The target is a TusA family sulfurtransferase from Pseudomonadota. Its site comprises Cys14 and Pro15 in a loop, and helical residues from Leu18 to Lys26 and from Asp46 to Val54.

Target sequence: MPEEKIVDARDTFCPGPLMELISFMKRAEIGDQLELLSTDEGSANDVPEWISKVGHELVSNEKIDDVWHIKVRKAK

Starting nanobody, the first incumbent: EVQLVESGGGLVQAGESLRLSCAASGSIANADVAGWYRQPPGKQREGVAAILSSGTIRYAESVKGRFAISKANAKNTVYLQMNSLRPEDTAVYYCKVIIDEDDYWGQGTQVTVSS

Structure prediction before any mutation:
Amino acid sequence: MPEEKIVDARDTFCPGPLMELISFMKRAEIGDQLELLSTDEGSANDVPEWISKVGHELVSNEKIDDVWHIKVRKAK
Amino acid sequence: EVQLVESGGGLVQAGESLRLSCAASGSIANADVAGWYRQPPGKQREGVAAILSSGTIRYAESVKGRFAISKANAKNTVYLQMNSLRPEDTAVYYCKVIIDEDDYWGQGTQVTVSS
Repeated sequence: MPEEKIVDARDTFCPGPLMELISFMKRAEIGDQLELLSTDEGSANDVPEWISKVGHELVSNEKIDDVWHIKVRKAK
Repeated sequence: EVQLVESGGGLVQAGESLRLSCAASGSIANADVAGWYRQPPGKQREGVAAILSSGTIRYAESVKGRFAISKANAKNTVYLQMNSLRPEDTAVYYCKVIIDEDDYWGQGTQVTVSS
């Protein structure tokens, strides 16, 4: 079954949140969903760019209470 | 397997410049992230600069305006130009590269900045 996991990178700074997400994505199975939590404003651009380049799916990208919630799904 | 070897560290006086090199044993043209980290004496390793596959460059706030990262794909090398060095820049500097979701680290090069 596809899994959903939270990658909490709120206390890391550039480029830590993206690197944390990449690490978790390497271990994920196709169809798994990851939700990155980041307080770094750059994540809102960097994560979608990486997702598009690699060919995964961007599910949502929202800022909630000064925290970016970026949901992605492993597509390949 | 890609191996990374840092070089260019040394002892310099405050205000001087150094250029670090990170030579990769394989291609880094498709690297998803190429970056530099440092570990000051008695402190945890911290990020310094990174280049993303899009060409986007990120710097730690403490080094903005003084350090410049670049990547020479033809030479499989990542550079860190460090200008206006300060004693607080003293650290072991590490190169990190992510290729096809595999991450690689160098062994580090010492940079010491005296007043």

All structures and binding changes here are computed predictions, not measurements. Numbering runs sequentially along each chain rather than by an antibody scheme, and every swap is in the nanobody.

## Step 1: Positions 98 and 103

The starting design has no reliable pose, so its contacts are unknown. What comes of valine in place of Ile98 and proline in place of Asp103, both in CDR3?

The prediction is about level. The pose stays unsettled, and the incumbent remains.

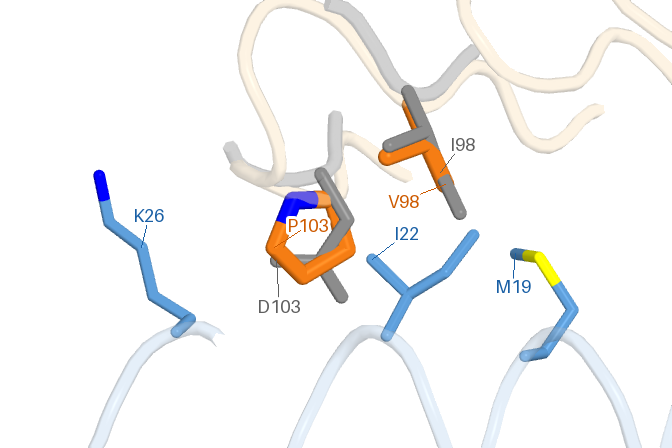
Valine at 98 and proline at 103 near target Met19, Ile22 and Lys26, with old side chains gray, new ones orange and target residues blue. Each close-up shows one of several predicted models, with close polar atoms joined by dashes; some don't hold up in repeat predictions, and the text doesn't count them.

## Step 2: Position 59

Does serine in place of Tyr59, in CDR2, make a difference?

It comes out roughly even in the prediction. Removing the ring leaves the placement uncertain, and the swap is dropped.

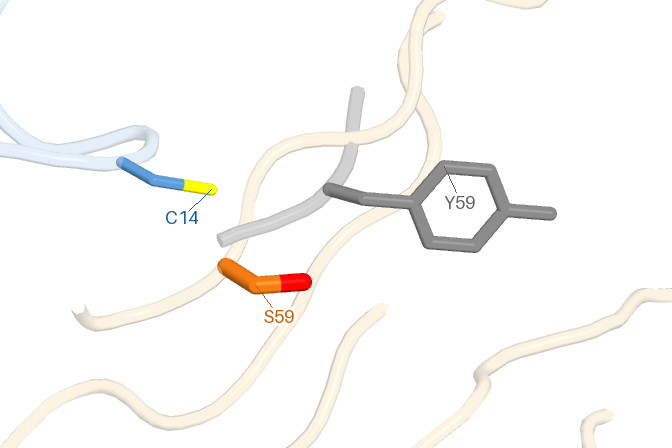
Serine at 59, with target Cys14.

## Step 3: Positions 32, 58 and 59

What about lysine in place of CDR1's Asp32, with leucine in place of Arg58 and aspartate in place of Tyr59 in CDR2?

Again the prediction hardly moves. Rearranging these charges yields no dependable pose, so none is kept.

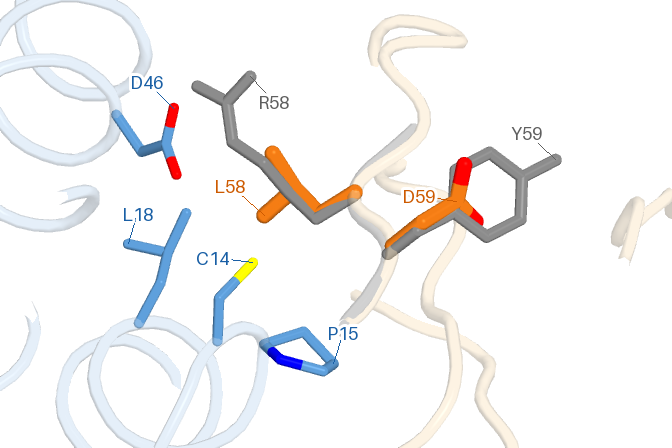
Leucine at 58 and aspartate at 59, the old binder overlaid on the new pose, with target Cys14, Pro15, Leu18 and Asp46.

## Step 4: Position 103

How does serine in place of Asp103 fare?

It ties, more or less, in the prediction. Removing this charge does not settle the pose, and the starting design stays.

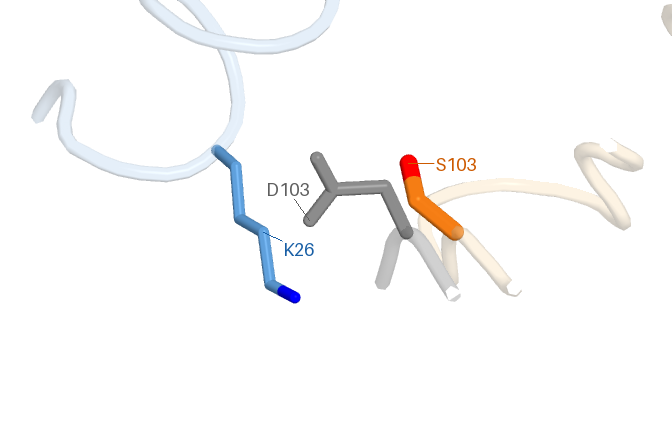
Serine at 103, with target Lys26.

## Step 5: Positions 53 and 103

Neither position has known contacts. What happens with isoleucine in place of CDR2's Ser53 and proline in place of Asp103?

The pair comes out far ahead in the prediction and becomes the incumbent. A clear pose emerges, with Ile53 against the target's Trp50 and Lys53, and Pro103 just grazing its Lys26. Isoleucine plausibly suits the tryptophan ring and the lysine's hydrocarbon stem, though neither swap is tested alone.

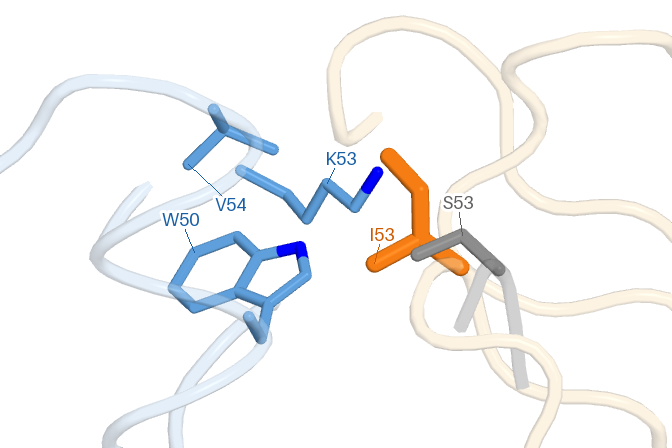
Isoleucine at 53, with target Trp50, Lys53 and Val54.

## Step 6: Position 58

Arg58 touches the target's Cys14 and forms a salt bridge with its Asp46. How does histidine in place of Arg58 compare?

Histidine comes out far ahead in the prediction and is carried forward. It lies against target Cys14, Pro15 and Asp46, and hydrogen-bonds to the aspartate. A compact ring that fits the loop while keeping a polar link seems worth more than the salt bridge.

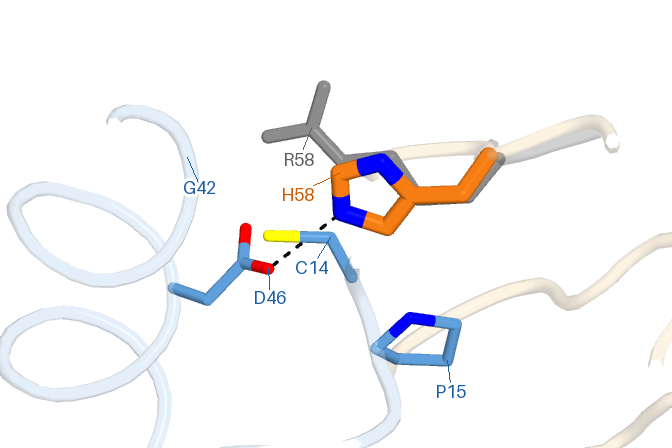
Histidine at 58, with target Cys14, Pro15 and Asp46.

## Step 7: Position 54

Ser54 in CDR2 touches and hydrogen-bonds to the target's Glu49. What does arginine in place of Ser54 do?

The prediction puts it far behind. Arginine still touches Glu49, but loses the hydrogen bond and gains no salt bridge. The short serine probably sits at a bonding distance that arginine overshoots.

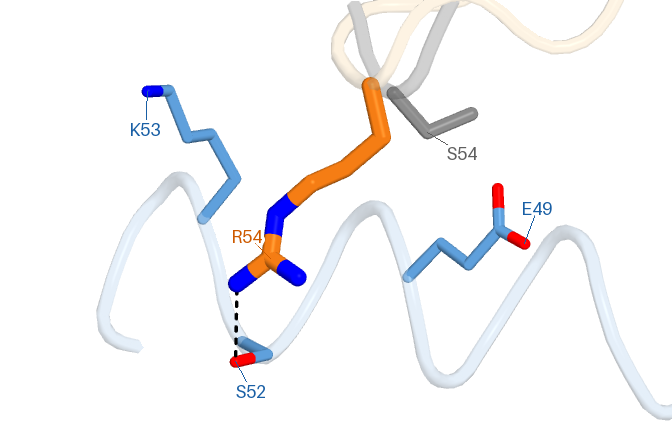
Arginine at 54, with target Glu49, Ser52 and Lys53.

## Step 8: Positions 56 and 98

CDR2's Thr56 also hydrogen-bonds to target Glu49, while Ile98 rests on target Met19. What follows from isoleucine in place of Thr56 and leucine in place of Ile98?

This variant falls far behind in the prediction and loses its defined pose. Isoleucine lacks threonine's hydroxyl, a plausible cause, but leucine's different branching may also matter.

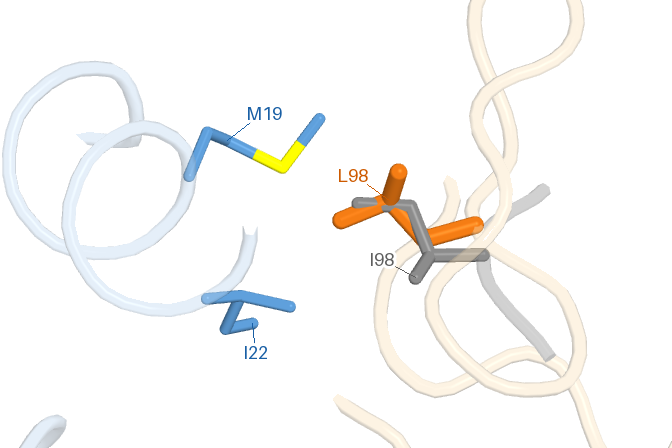
Leucine at 98, with target Met19 and Ile22.

## Step 9: Positions 32, 98 and 102

On the target, Asp32 touches and hydrogen-bonds to Trp50, Ile98 meets Met19, and CDR3's Asp102 forms a salt bridge with Lys26. What of glutamate in place of Asp32, valine in place of Ile98 and asparagine in place of Asp102?

Together they come out far behind in the prediction. Glu32 and Val98 keep the old contacts, and Glu32 adds target Val54, but Asn102 offers Lys26 only a hydrogen bond. The nanobody's Thr56 and Glu101 lose hydrogen bonds, and His58 no longer nestles against target Asp46. The missing charge, a shifted fit or both could be responsible.

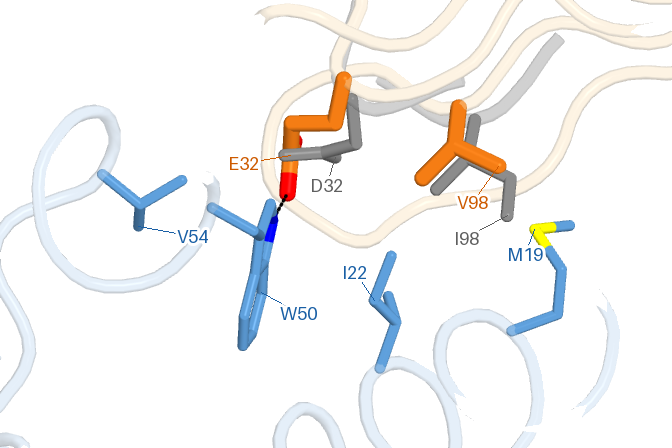
Glutamate at 32 and valine at 98, with target Met19, Ile22, Trp50 and Val54.

## Step 10: Position 33

Val33 in CDR1 contacts target Met19. Does isoleucine in place of Val33 change things?

The two finish about level in the prediction, so valine stays. Isoleucine additionally reaches target Leu18 and Ile22, but Ile98 loses Met19, suggesting that one contact is traded for another.

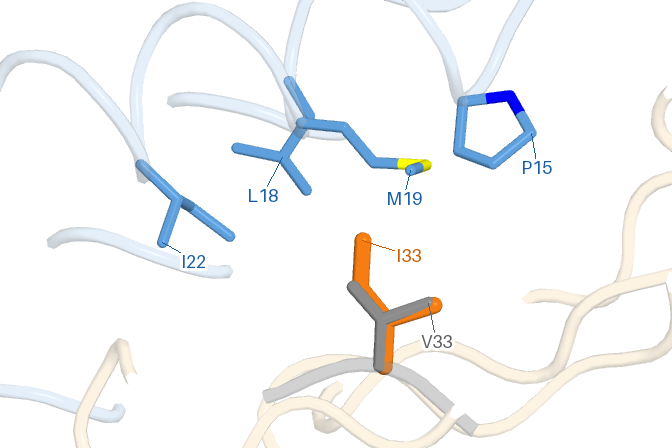
Isoleucine at 33, with target Leu18, Met19 and Ile22.

## Step 11: Positions 57, 58 and 100

CDR2's Ile57 and CDR3's Asp100 make no lasting contact, while His58 spans target Cys14, Pro15 and Asp46. How do arginine in place of Ile57, arginine in place of His58 and asparagine in place of Asp100 fare?

They land far behind in the prediction. Positions 57 and 100 remain out of contact, and Arg58 regains its salt bridge but misses Pro15. The nanobody's Leu52 also loses Pro15, and Thr56 its bond to target Glu49. This fits the preference for histidine in step 6, though the other swaps may contribute.

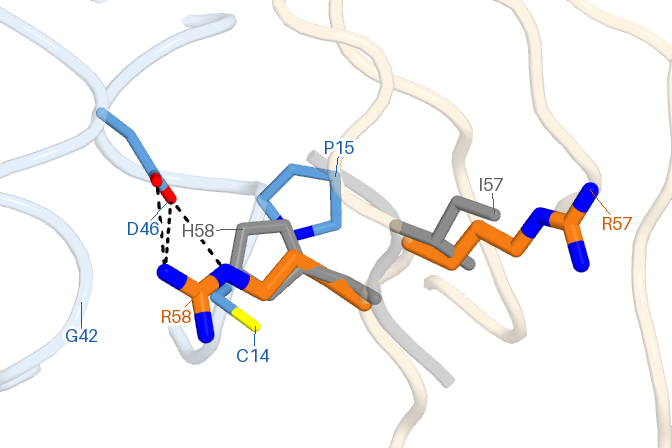
Arginines at 57 and 58, with target Cys14, Pro15 and Asp46.

## Step 12: Positions 53 and 54

Ile53 lies against target Trp50 and Lys53, and Ser54 bonds to target Glu49. What results from tyrosine in place of Ile53 with arginine in place of Ser54?

The prediction leaves the pair far behind. Tyrosine misses Trp50, and both Glu49 hydrogen bonds vanish. New links from the nanobody's Asn30 and Asp32 to target Lys53 evidently do not compensate. Arg54 is costly alone, so tyrosine's share is unclear.

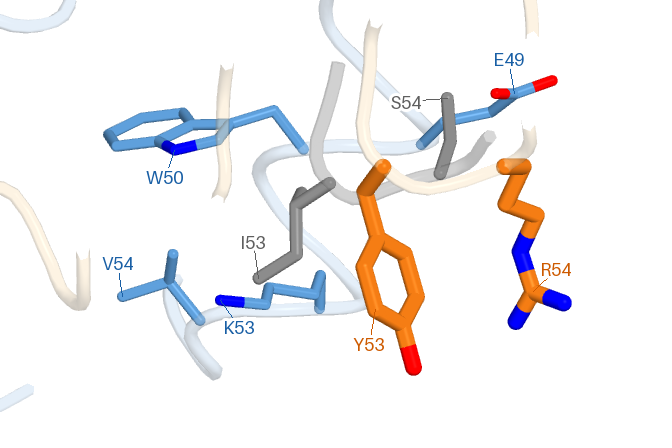
Tyrosine at 53 and arginine at 54, with target Glu49, Trp50 and Lys53.

## Step 13: Positions 54 and 98

Ser54 holds target Glu49, and Ile98 touches target Met19. What if arginine in place of Ser54 comes with phenylalanine in place of Ile98?

This combination comes out far behind in the prediction. Arginine touches target Glu49 and Lys53 but hydrogen-bonds to target Ser52 instead. Phenylalanine adds target Ile22, while the nanobody's Lys96 loses Met19 and Glu101 loses Met25. The missing bond to Glu49 may again be the trouble.

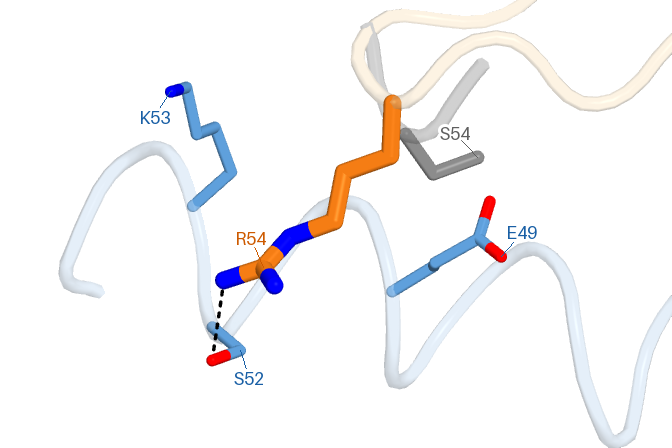
Arginine at 54, with target Glu49, Ser52 and Lys53.

## Step 14: Positions 54 and 98

With the same contacts at stake, what about aspartate in place of Ser54 and threonine in place of Ile98?

The variant drops far behind in the prediction, and no trustworthy pose remains. Aspartate could repel target Glu49, and threonine brings a polar group to the greasy Met19. Either might explain it.

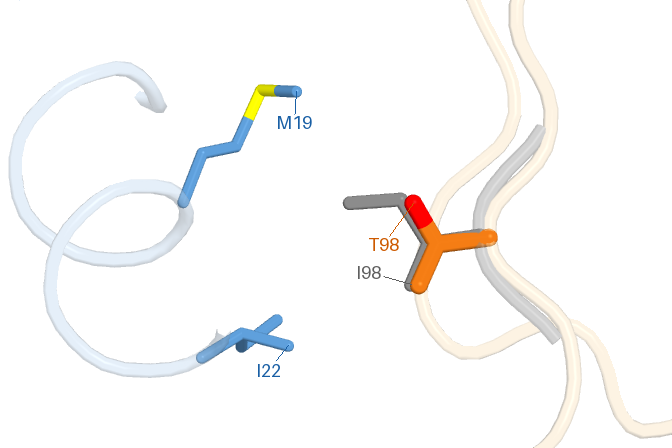
Threonine at 98, overlaid on the earlier design's pose, with target Met19 and Ile22.

## Step 15: Positions 50, 55 and 101

In CDR2, Ala50 touches target Pro15 and Gly55 has no regular partner. CDR3's Glu101 lies against target Ile22, Met25, Lys26 and Trp50, hydrogen-bonding to the Lys26 backbone and target His56. What comes of serine in place of Ala50, aspartate in place of Gly55 and methionine in place of Glu101?

The trio comes out ahead in the prediction and becomes the incumbent. Ser50 keeps Pro15, Asp55 stays out of contact, and the nanobody's Lys96 loses target Met19. Met101 keeps the same four neighbors without the hydrogen bonds. An uncharged chain may suit this largely hydrophobic patch better, although no variant isolates it.

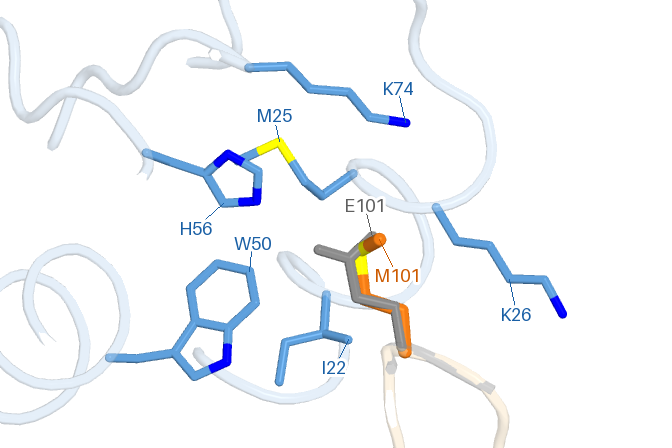
Methionine at 101, with target Ile22, Met25, Lys26, Trp50 and His56.

## Step 16: Positions 32 and 52

Asp32 touches and bonds to target Trp50, while CDR2's Leu52 contacts target Pro15, Leu18 and Asp46. How do serine in place of Asp32 and asparagine in place of Leu52 compare?

They come out far behind in the prediction. Ser32 preserves both interactions with Trp50, but Asn52 has only a hydrogen bond to Asp46. Lost hydrophobic contact is the likelier cause, though Asp32's charge goes too.

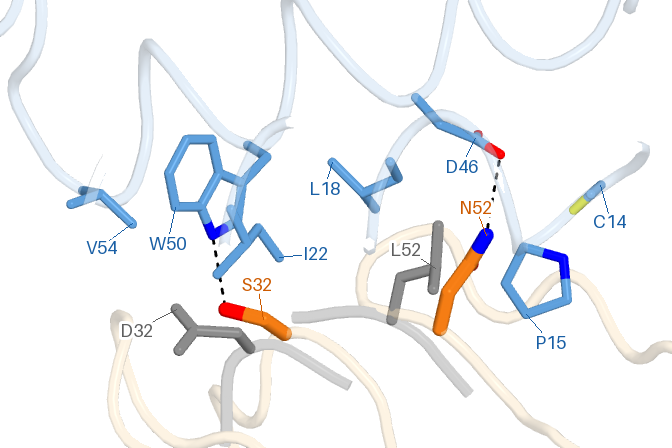
Serine at 32 and asparagine at 52, with target Pro15, Leu18, Asp46 and Trp50.

## What this target wants

The best design overall is the one from step 15, far ahead of the start in the prediction and with a confidently modelled interface. It carries Ser50, Ile53, Asp55, His58, Met101 and Pro103.

Final sequence: EVQLVESGGGLVQAGESLRLSCAASGSIANADVAGWYRQPPGKQREGVASILISDTIHYAESVKGRFAISKANAKNTVYLQMNSLRPEDTAVYYCKVIIDMDPYWGQGTQVTVSS

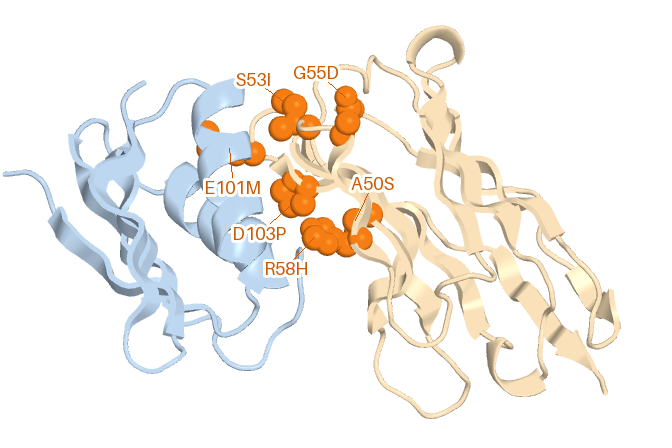
The final complex, with the target pale blue, the nanobody pale orange and side chains that differ from the start as orange spheres.

The predictions favor nonpolar side chains over the target's hydrophobic surface: Leu52 on Pro15 and Leu18, Ile53 on Trp50, and Met101 among Ile22, Met25 and Trp50. The nanobody's Val33, Ile98 and framework Tyr37 cover target Met19, where extra bulk at 33 brings no predicted gain.

Among polar contacts, they favor histidine at 58 for target Cys14, Pro15 and Asp46, and small hydroxyl side chains at 54 and 56 for target Glu49. The best design also retains a hydrogen-bond acceptor at 32 for target Trp50 and a negative charge at 102 for target Lys26.

The clearest things to avoid, by these predictions, are arginines at 54 and 58, even though both face acidic residues. Evidence from combined swaps also argues against polar residues at 52 or 98, and against losing the hydroxyl at 56 or the charge at 102.